Researcher: The target is the protein component of ribonuclease P from Agrococcus: MLAKANRIVRGDDFRRIVRTGRRAGGQLAVVHRAEPEAAVARFGFIVSKQVGNAVIRNRVKRRLSEIVRAELPGIETADIVIRALPAAGTADFATLRAGIAPLLVRRS

The starting design is an 87-residue minibinder: SEEEEKELKRQFERLINEAFRLAKKNRGDPAAKEELRRMAERLTRIMSKSPILQSADEMGSVLELRDYLAANFPGFDLSAFSFFDDD

How does it sit?

Modeller: The structures and binding effects are all computed, not measured, and may be mistaken. The binder mainly uses helix 3. Its A56, M59 and L63 cover a hydrophobic patch formed by target F14, I46 and V18. Binder E64 hydrogen-bonds to target S48, and D67 pairs with target R83, while binder R66 sits near the like charges of target R23 and R83. From helix 1, E13 pairs with target K49 and F20 rests on target Q50. The binder's tail runs along target R15, V18 and R19.

Researcher: How does A56P, in binder helix 3, change affinity?

Modeller: Predicted affinity rises, making this the incumbent, the best design so far. Like alanine, proline lies against target F14 and I46, and binder E64 now reaches target P86. The ring may stiffen the start of the helix while keeping it nonpolar.

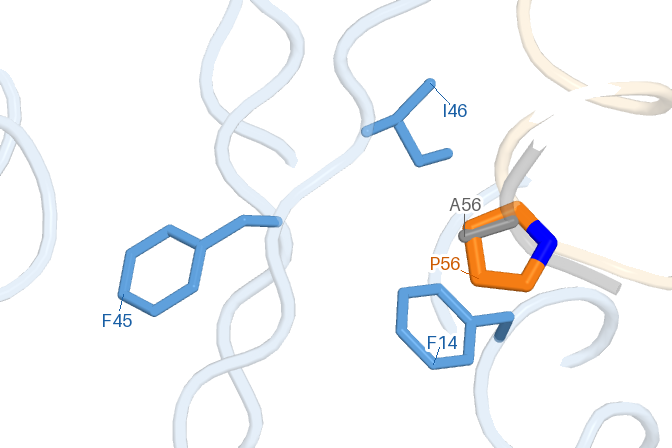
A56P beside target F14, F45 and I46, with the old side chain gray, the new one orange and target residues blue. Each close-up shows one of several predicted models, with close polar atoms joined by dashes; the description keeps to bonds found in a majority of the models.

Researcher: What is expected of P51K, in a binder loop?

Modeller: Binding is likely improved, and the edit is kept. Neither residue holds a steady contact here, so the effect may be indirect. Binder D57 gains packing and a backbone hydrogen bond at target V47, while P56 leaves target I46 and E64 leaves target S48 and Q50.

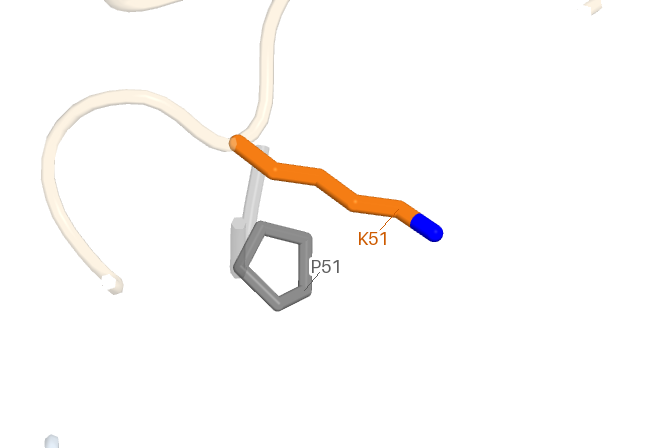
P51K, with no target residue near enough to draw.

Researcher: Are F20K and S61F together good or bad news?

Modeller: Very bad: predicted binding drops sharply. In the incumbent, F20 lies against target Q50 and S61 hydrogen-bonds to it. The variant cannot be placed reliably, and this trial cannot divide the blame.

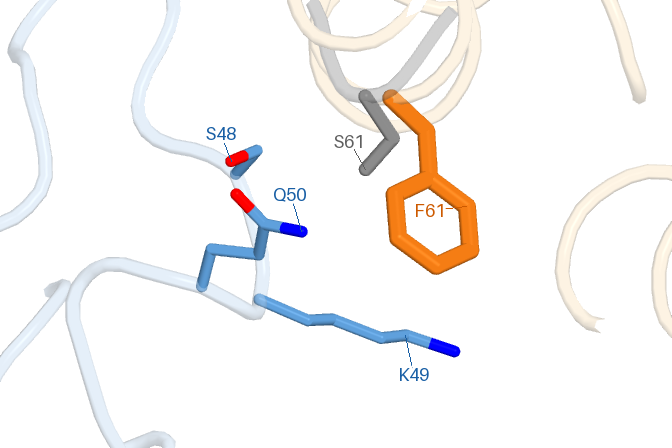
S61F beside target S48, K49 and Q50.

Researcher: What does F20K alone do to affinity?

Modeller: Predicted affinity falls steeply. Lysine only grazes target Q50, and binder S61 loses its hydrogen bond there, though E64 regains target S48 and Q50. A flexible, charged chain seems a poor replacement for the flat ring.

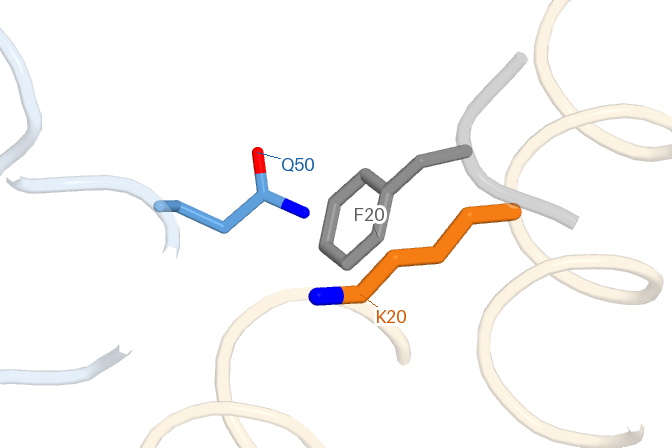
F20K beside target Q50.

Researcher: How does M59I, in helix 3, compare with the incumbent?

Modeller: Binding is expected to weaken. Methionine touches target F14 and R15, whereas isoleucine keeps only the arginine, perhaps because its branched chain has less reach. Binder S61 again loses its bond as E64 regains its earlier contacts.

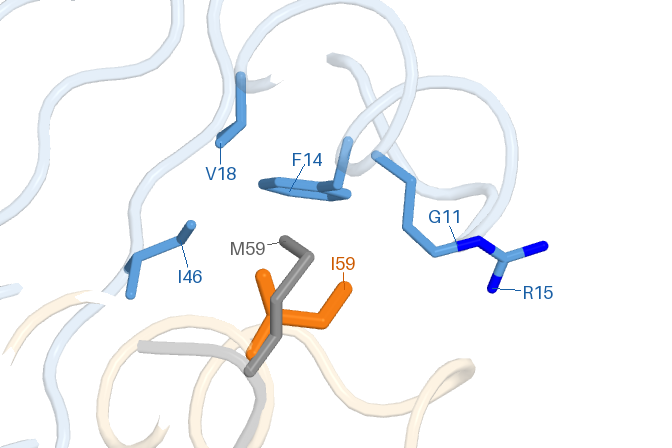
M59I among target F14, R15, V18 and I46.

Researcher: What's the news on D85P, in the tail?

Modeller: Neutral: predicted binding is about the same, so the incumbent stays. Both residues merely brush target R19. Binder E64 picks up target Q50, with no evident benefit.

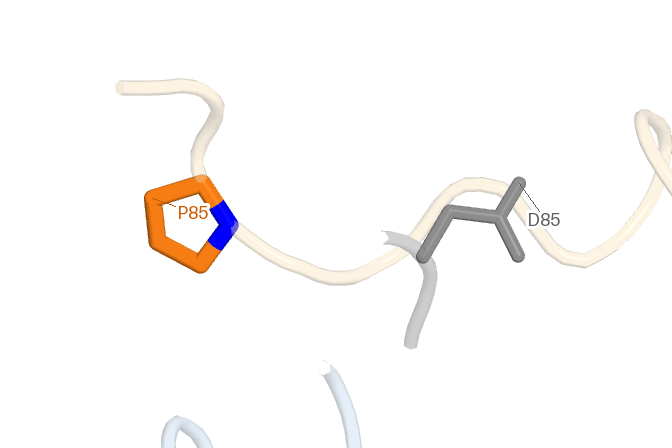
D85P, with the old binder laid onto the new pose and no target residue near enough to draw.

Researcher: How does affinity respond to D57A, in helix 3?

Modeller: Predicted affinity falls. Aspartate hydrogen-bonds to the backbone of target V47 and forms a salt bridge with target K61. Alanine can do neither. Other contacts shift, including a new bridge from binder E58 to target K49, but apparently do not compensate.

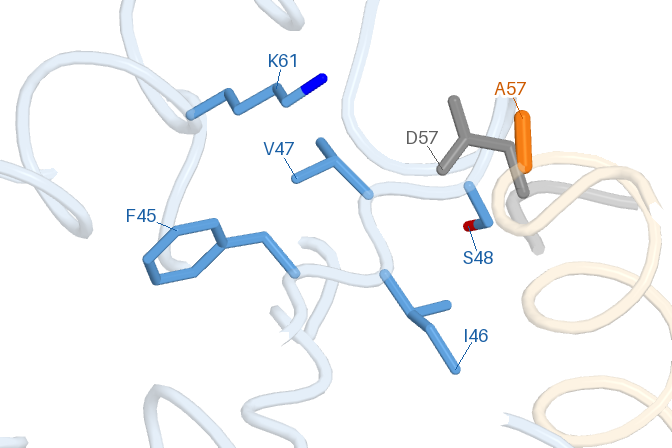
D57A beside target V47, S48 and K61.

Researcher: What is the expected outcome of P56W with D85E?

Modeller: Binding is likely much impaired. P56 sits against target F14 and D85 skims target R19, but the variant has no dependable pose to compare. Tryptophan may be too bulky, though neither edit is isolated.

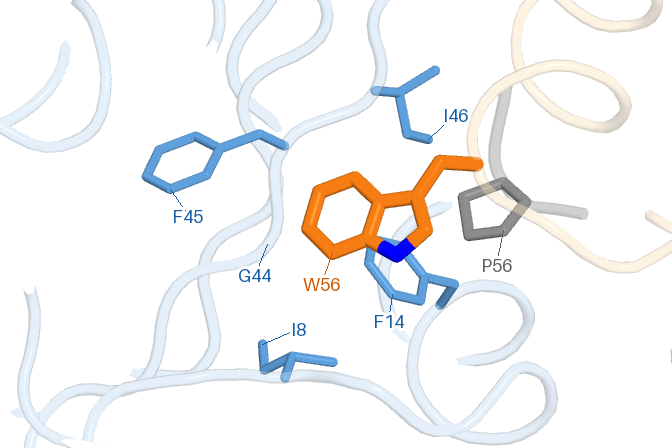
P56W among target I8, F14, F45 and I46.

Researcher: Is the loop edit Q54F, together with D85P, good or bad news?

Modeller: Good: predicted binding rises, and both edits enter the incumbent. The old residues lightly touch target R15 and R19 respectively, and the new ones make no lasting contact. Binder E64 gains target Q50, as it does with D85P alone. Since that trial is neutral, Q54F seems to matter, by itself or with the proline, but the contacts don't explain how.

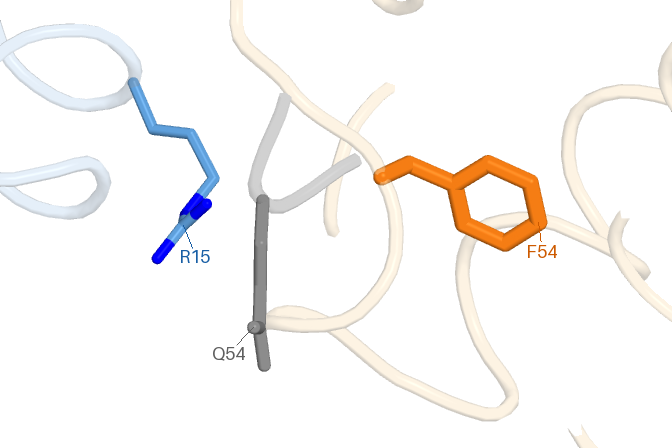
Q54F beside target R15.

Researcher: Describe the effect of S61N, in helix 3.

Modeller: Predicted affinity falls a long way. Asparagine keeps a hydrogen bond to target Q50 and adds contact with target S48. In the tail, P85 gains target R19 and F84 loses target R15. Those shifts hardly explain so large a loss, though the bigger side chain may crowd the site.

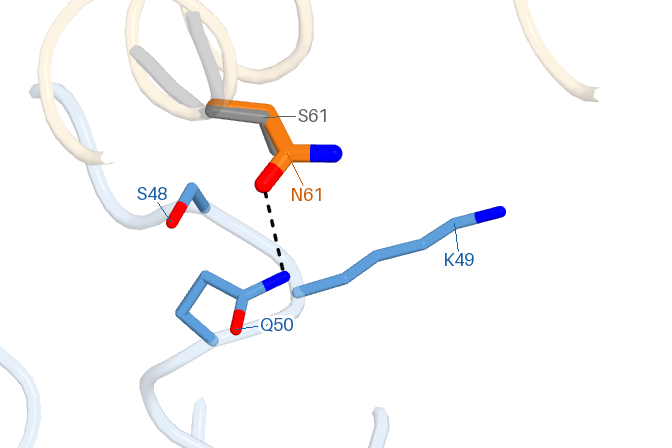
S61N beside target S48, K49 and Q50.

Researcher: How do D57P and G60A together compare with the incumbent?

Modeller: Binding is expected to be far weaker, and no reliable pose emerges. Proline cannot reproduce aspartate's bonds to target V47 and K61. G60 lies just within reach of target I46, S48 and R83, where a methyl group might not fit. Either edit could be responsible.

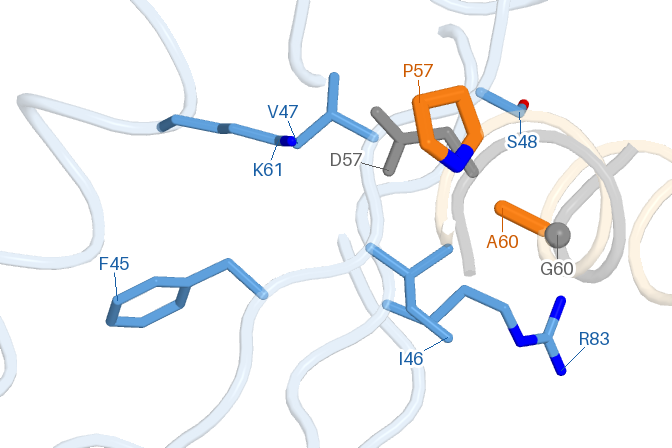
D57P and G60A, with the variant laid onto the earlier design's pose, near target I46, V47, S48, K61 and R83.

Researcher: And the news on K51E with D57G?

Modeller: Predicted binding suffers badly. In this incumbent, K51 has packing and a backbone hydrogen bond with target R15. Glutamate keeps both and adds a salt bridge, but approaches the like charge of target D12. Glycine gives up the bonds to target V47 and K61. Binder R66 also nears target R83, and F84 leaves target R15. The D57A result makes glycine a suspect, without isolating it.

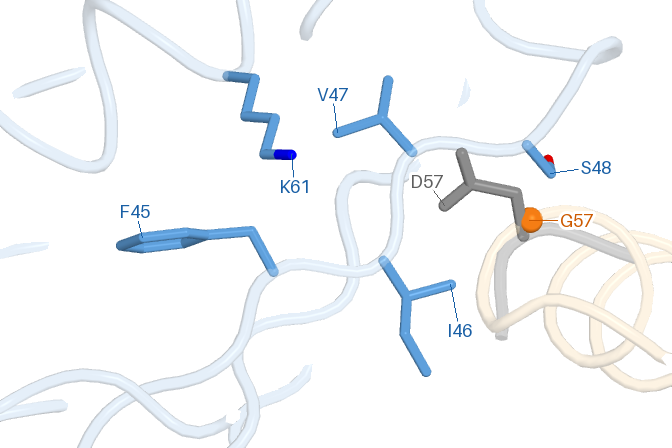
D57G beside target V47, S48 and K61.

Researcher: What happens to affinity with F20M?

Modeller: Predicted affinity drops sharply. Methionine is hydrophobic, yet scarcely meets target Q50. That suggests the position needs phenylalanine's broad face as well as its nonpolar character.

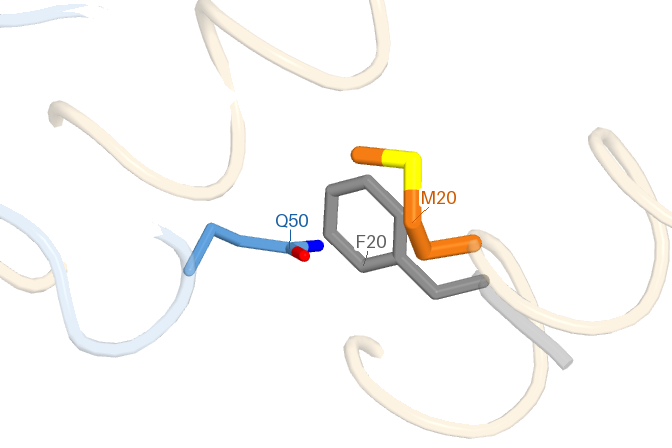
F20M beside target Q50.

Researcher: What is expected of K51Y?

Modeller: Binding is likely comparable, and lysine stays. Tyrosine preserves the packing and backbone hydrogen bond with target R15, although binder F84 loses its contact there. A bond made through the backbone may tolerate quite different side chains.

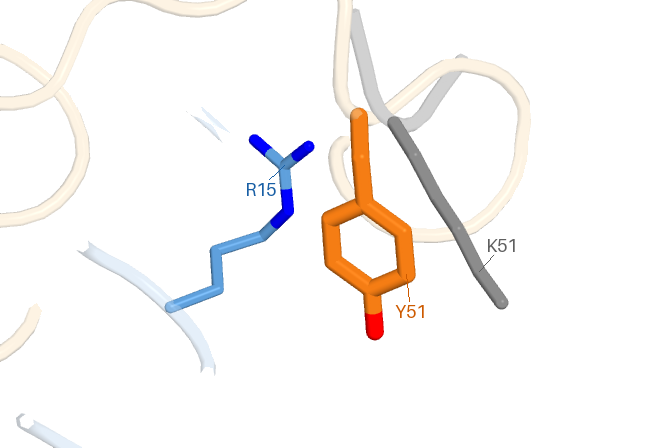
K51Y beside target R15.

Researcher: Is D86Q, in the tail, good or bad news?

Modeller: Neither: predicted binding holds, and the edit is not kept. The salt bridge to target R19 disappears, while binder P85 settles against that arginine and F84 leaves target R15. The bridge may be worth little on a mobile tail.

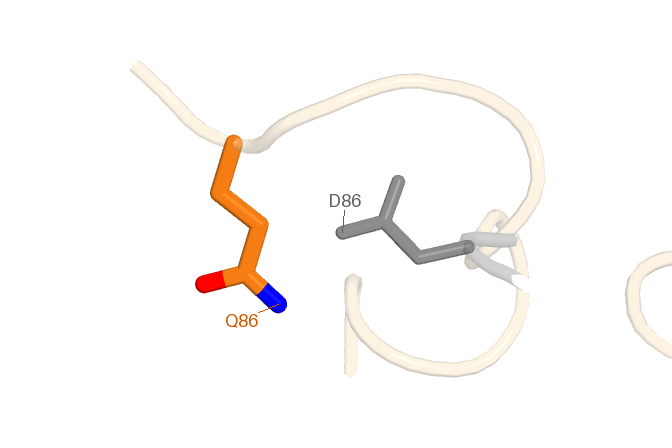
D86Q, with the old binder laid onto the new pose and no target residue near enough to draw.

Researcher: How does F20E change affinity?

Modeller: Predicted affinity falls. Glutamate trades the ring's packing against target Q50 for a hydrogen bond. That may be partial compensation, since the loss is smaller than with lysine or methionine.

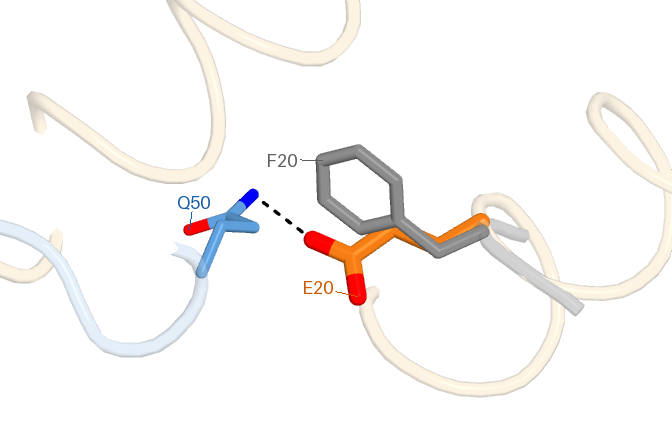
F20E beside target Q50.

Researcher: Where does S61T stand against the incumbent?

Modeller: Binding is likely impaired. Threonine has a hydroxyl too, yet loses the hydrogen bond and only skims target S48, K49 and Q50. As with asparagine, the extra bulk may fit poorly.

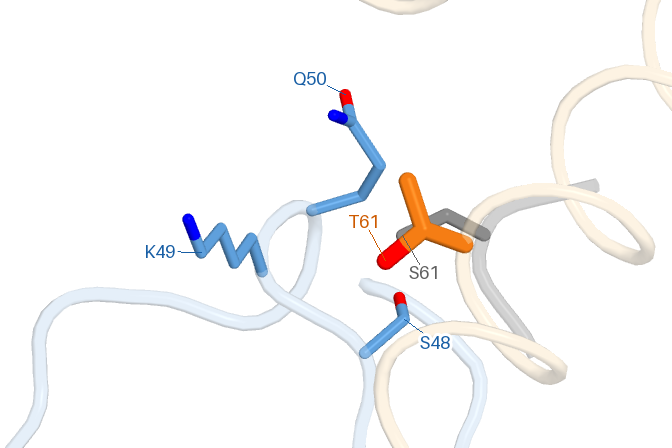
S61T beside target S48, K49 and Q50.

Researcher: What's the news on D57A, now that the incumbent carries F54 and P85?

Modeller: Very bad: predicted binding falls heavily. Alanine again forfeits the hydrogen bond to target V47 and the bridge to target K61. This time binder E58 gains no bridge and R66 nears the positive target R83, which may explain the greater cost.

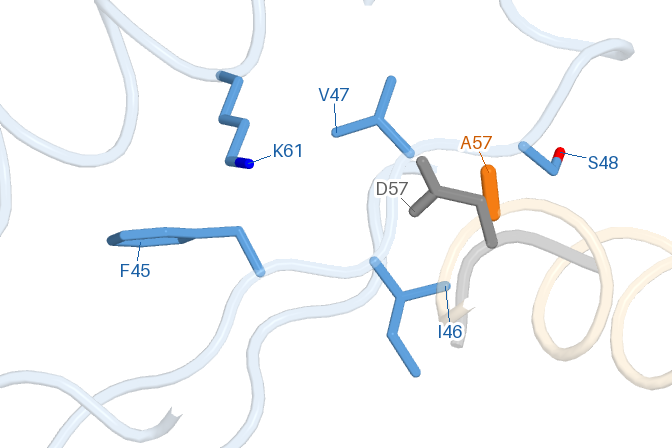
D57A beside target V47, S48 and K61.

Researcher: Which design ranks best overall?

Modeller: The one carrying A56P, P51K, Q54F and D85P. Its interface is confidently modelled, and it is predicted to bind far better than the start.

Its sequence is: SEEEEKELKRQFERLINEAFRLAKKNRGDPAAKEELRRMAERLTRIMSKSKILFSPDEMGSVLELRDYLAANFPGFDLSAFSFFPDD

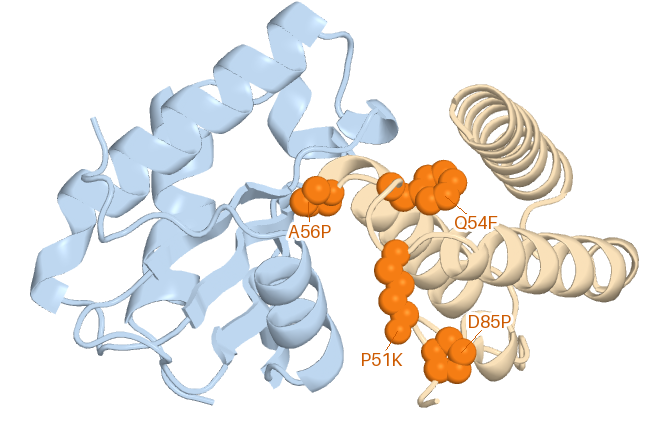
The final complex, with the target pale blue, the binder pale orange and side chains that differ from the start as orange spheres.

Researcher: What does this target want from a binder?

Modeller: The predictions favor a helix that combines nonpolar packing with well-placed polar groups. Binder position 57 wants aspartate, to engage the backbone of target V47 and the charge of target K61. Target Q50 is best met by phenylalanine at binder position 20 and a small serine at 61. Target F14 suits proline at binder position 56 and the long chain of methionine at 59. Binder E13, L63, E64 and D67 also make contacts, but no trial tests them.

In the binder's loops, the predictions favor lysine or tyrosine over proline at 51, and phenylalanine at 54 alongside proline at 85. The tail's aspartates at 85 and 86 appear dispensable. They argue against removing binder D57, replacing the ring at 20, enlarging 61 or putting isoleucine at 59. Tryptophan at 56 and alanine at 60 deserve caution, though each appears only with another edit.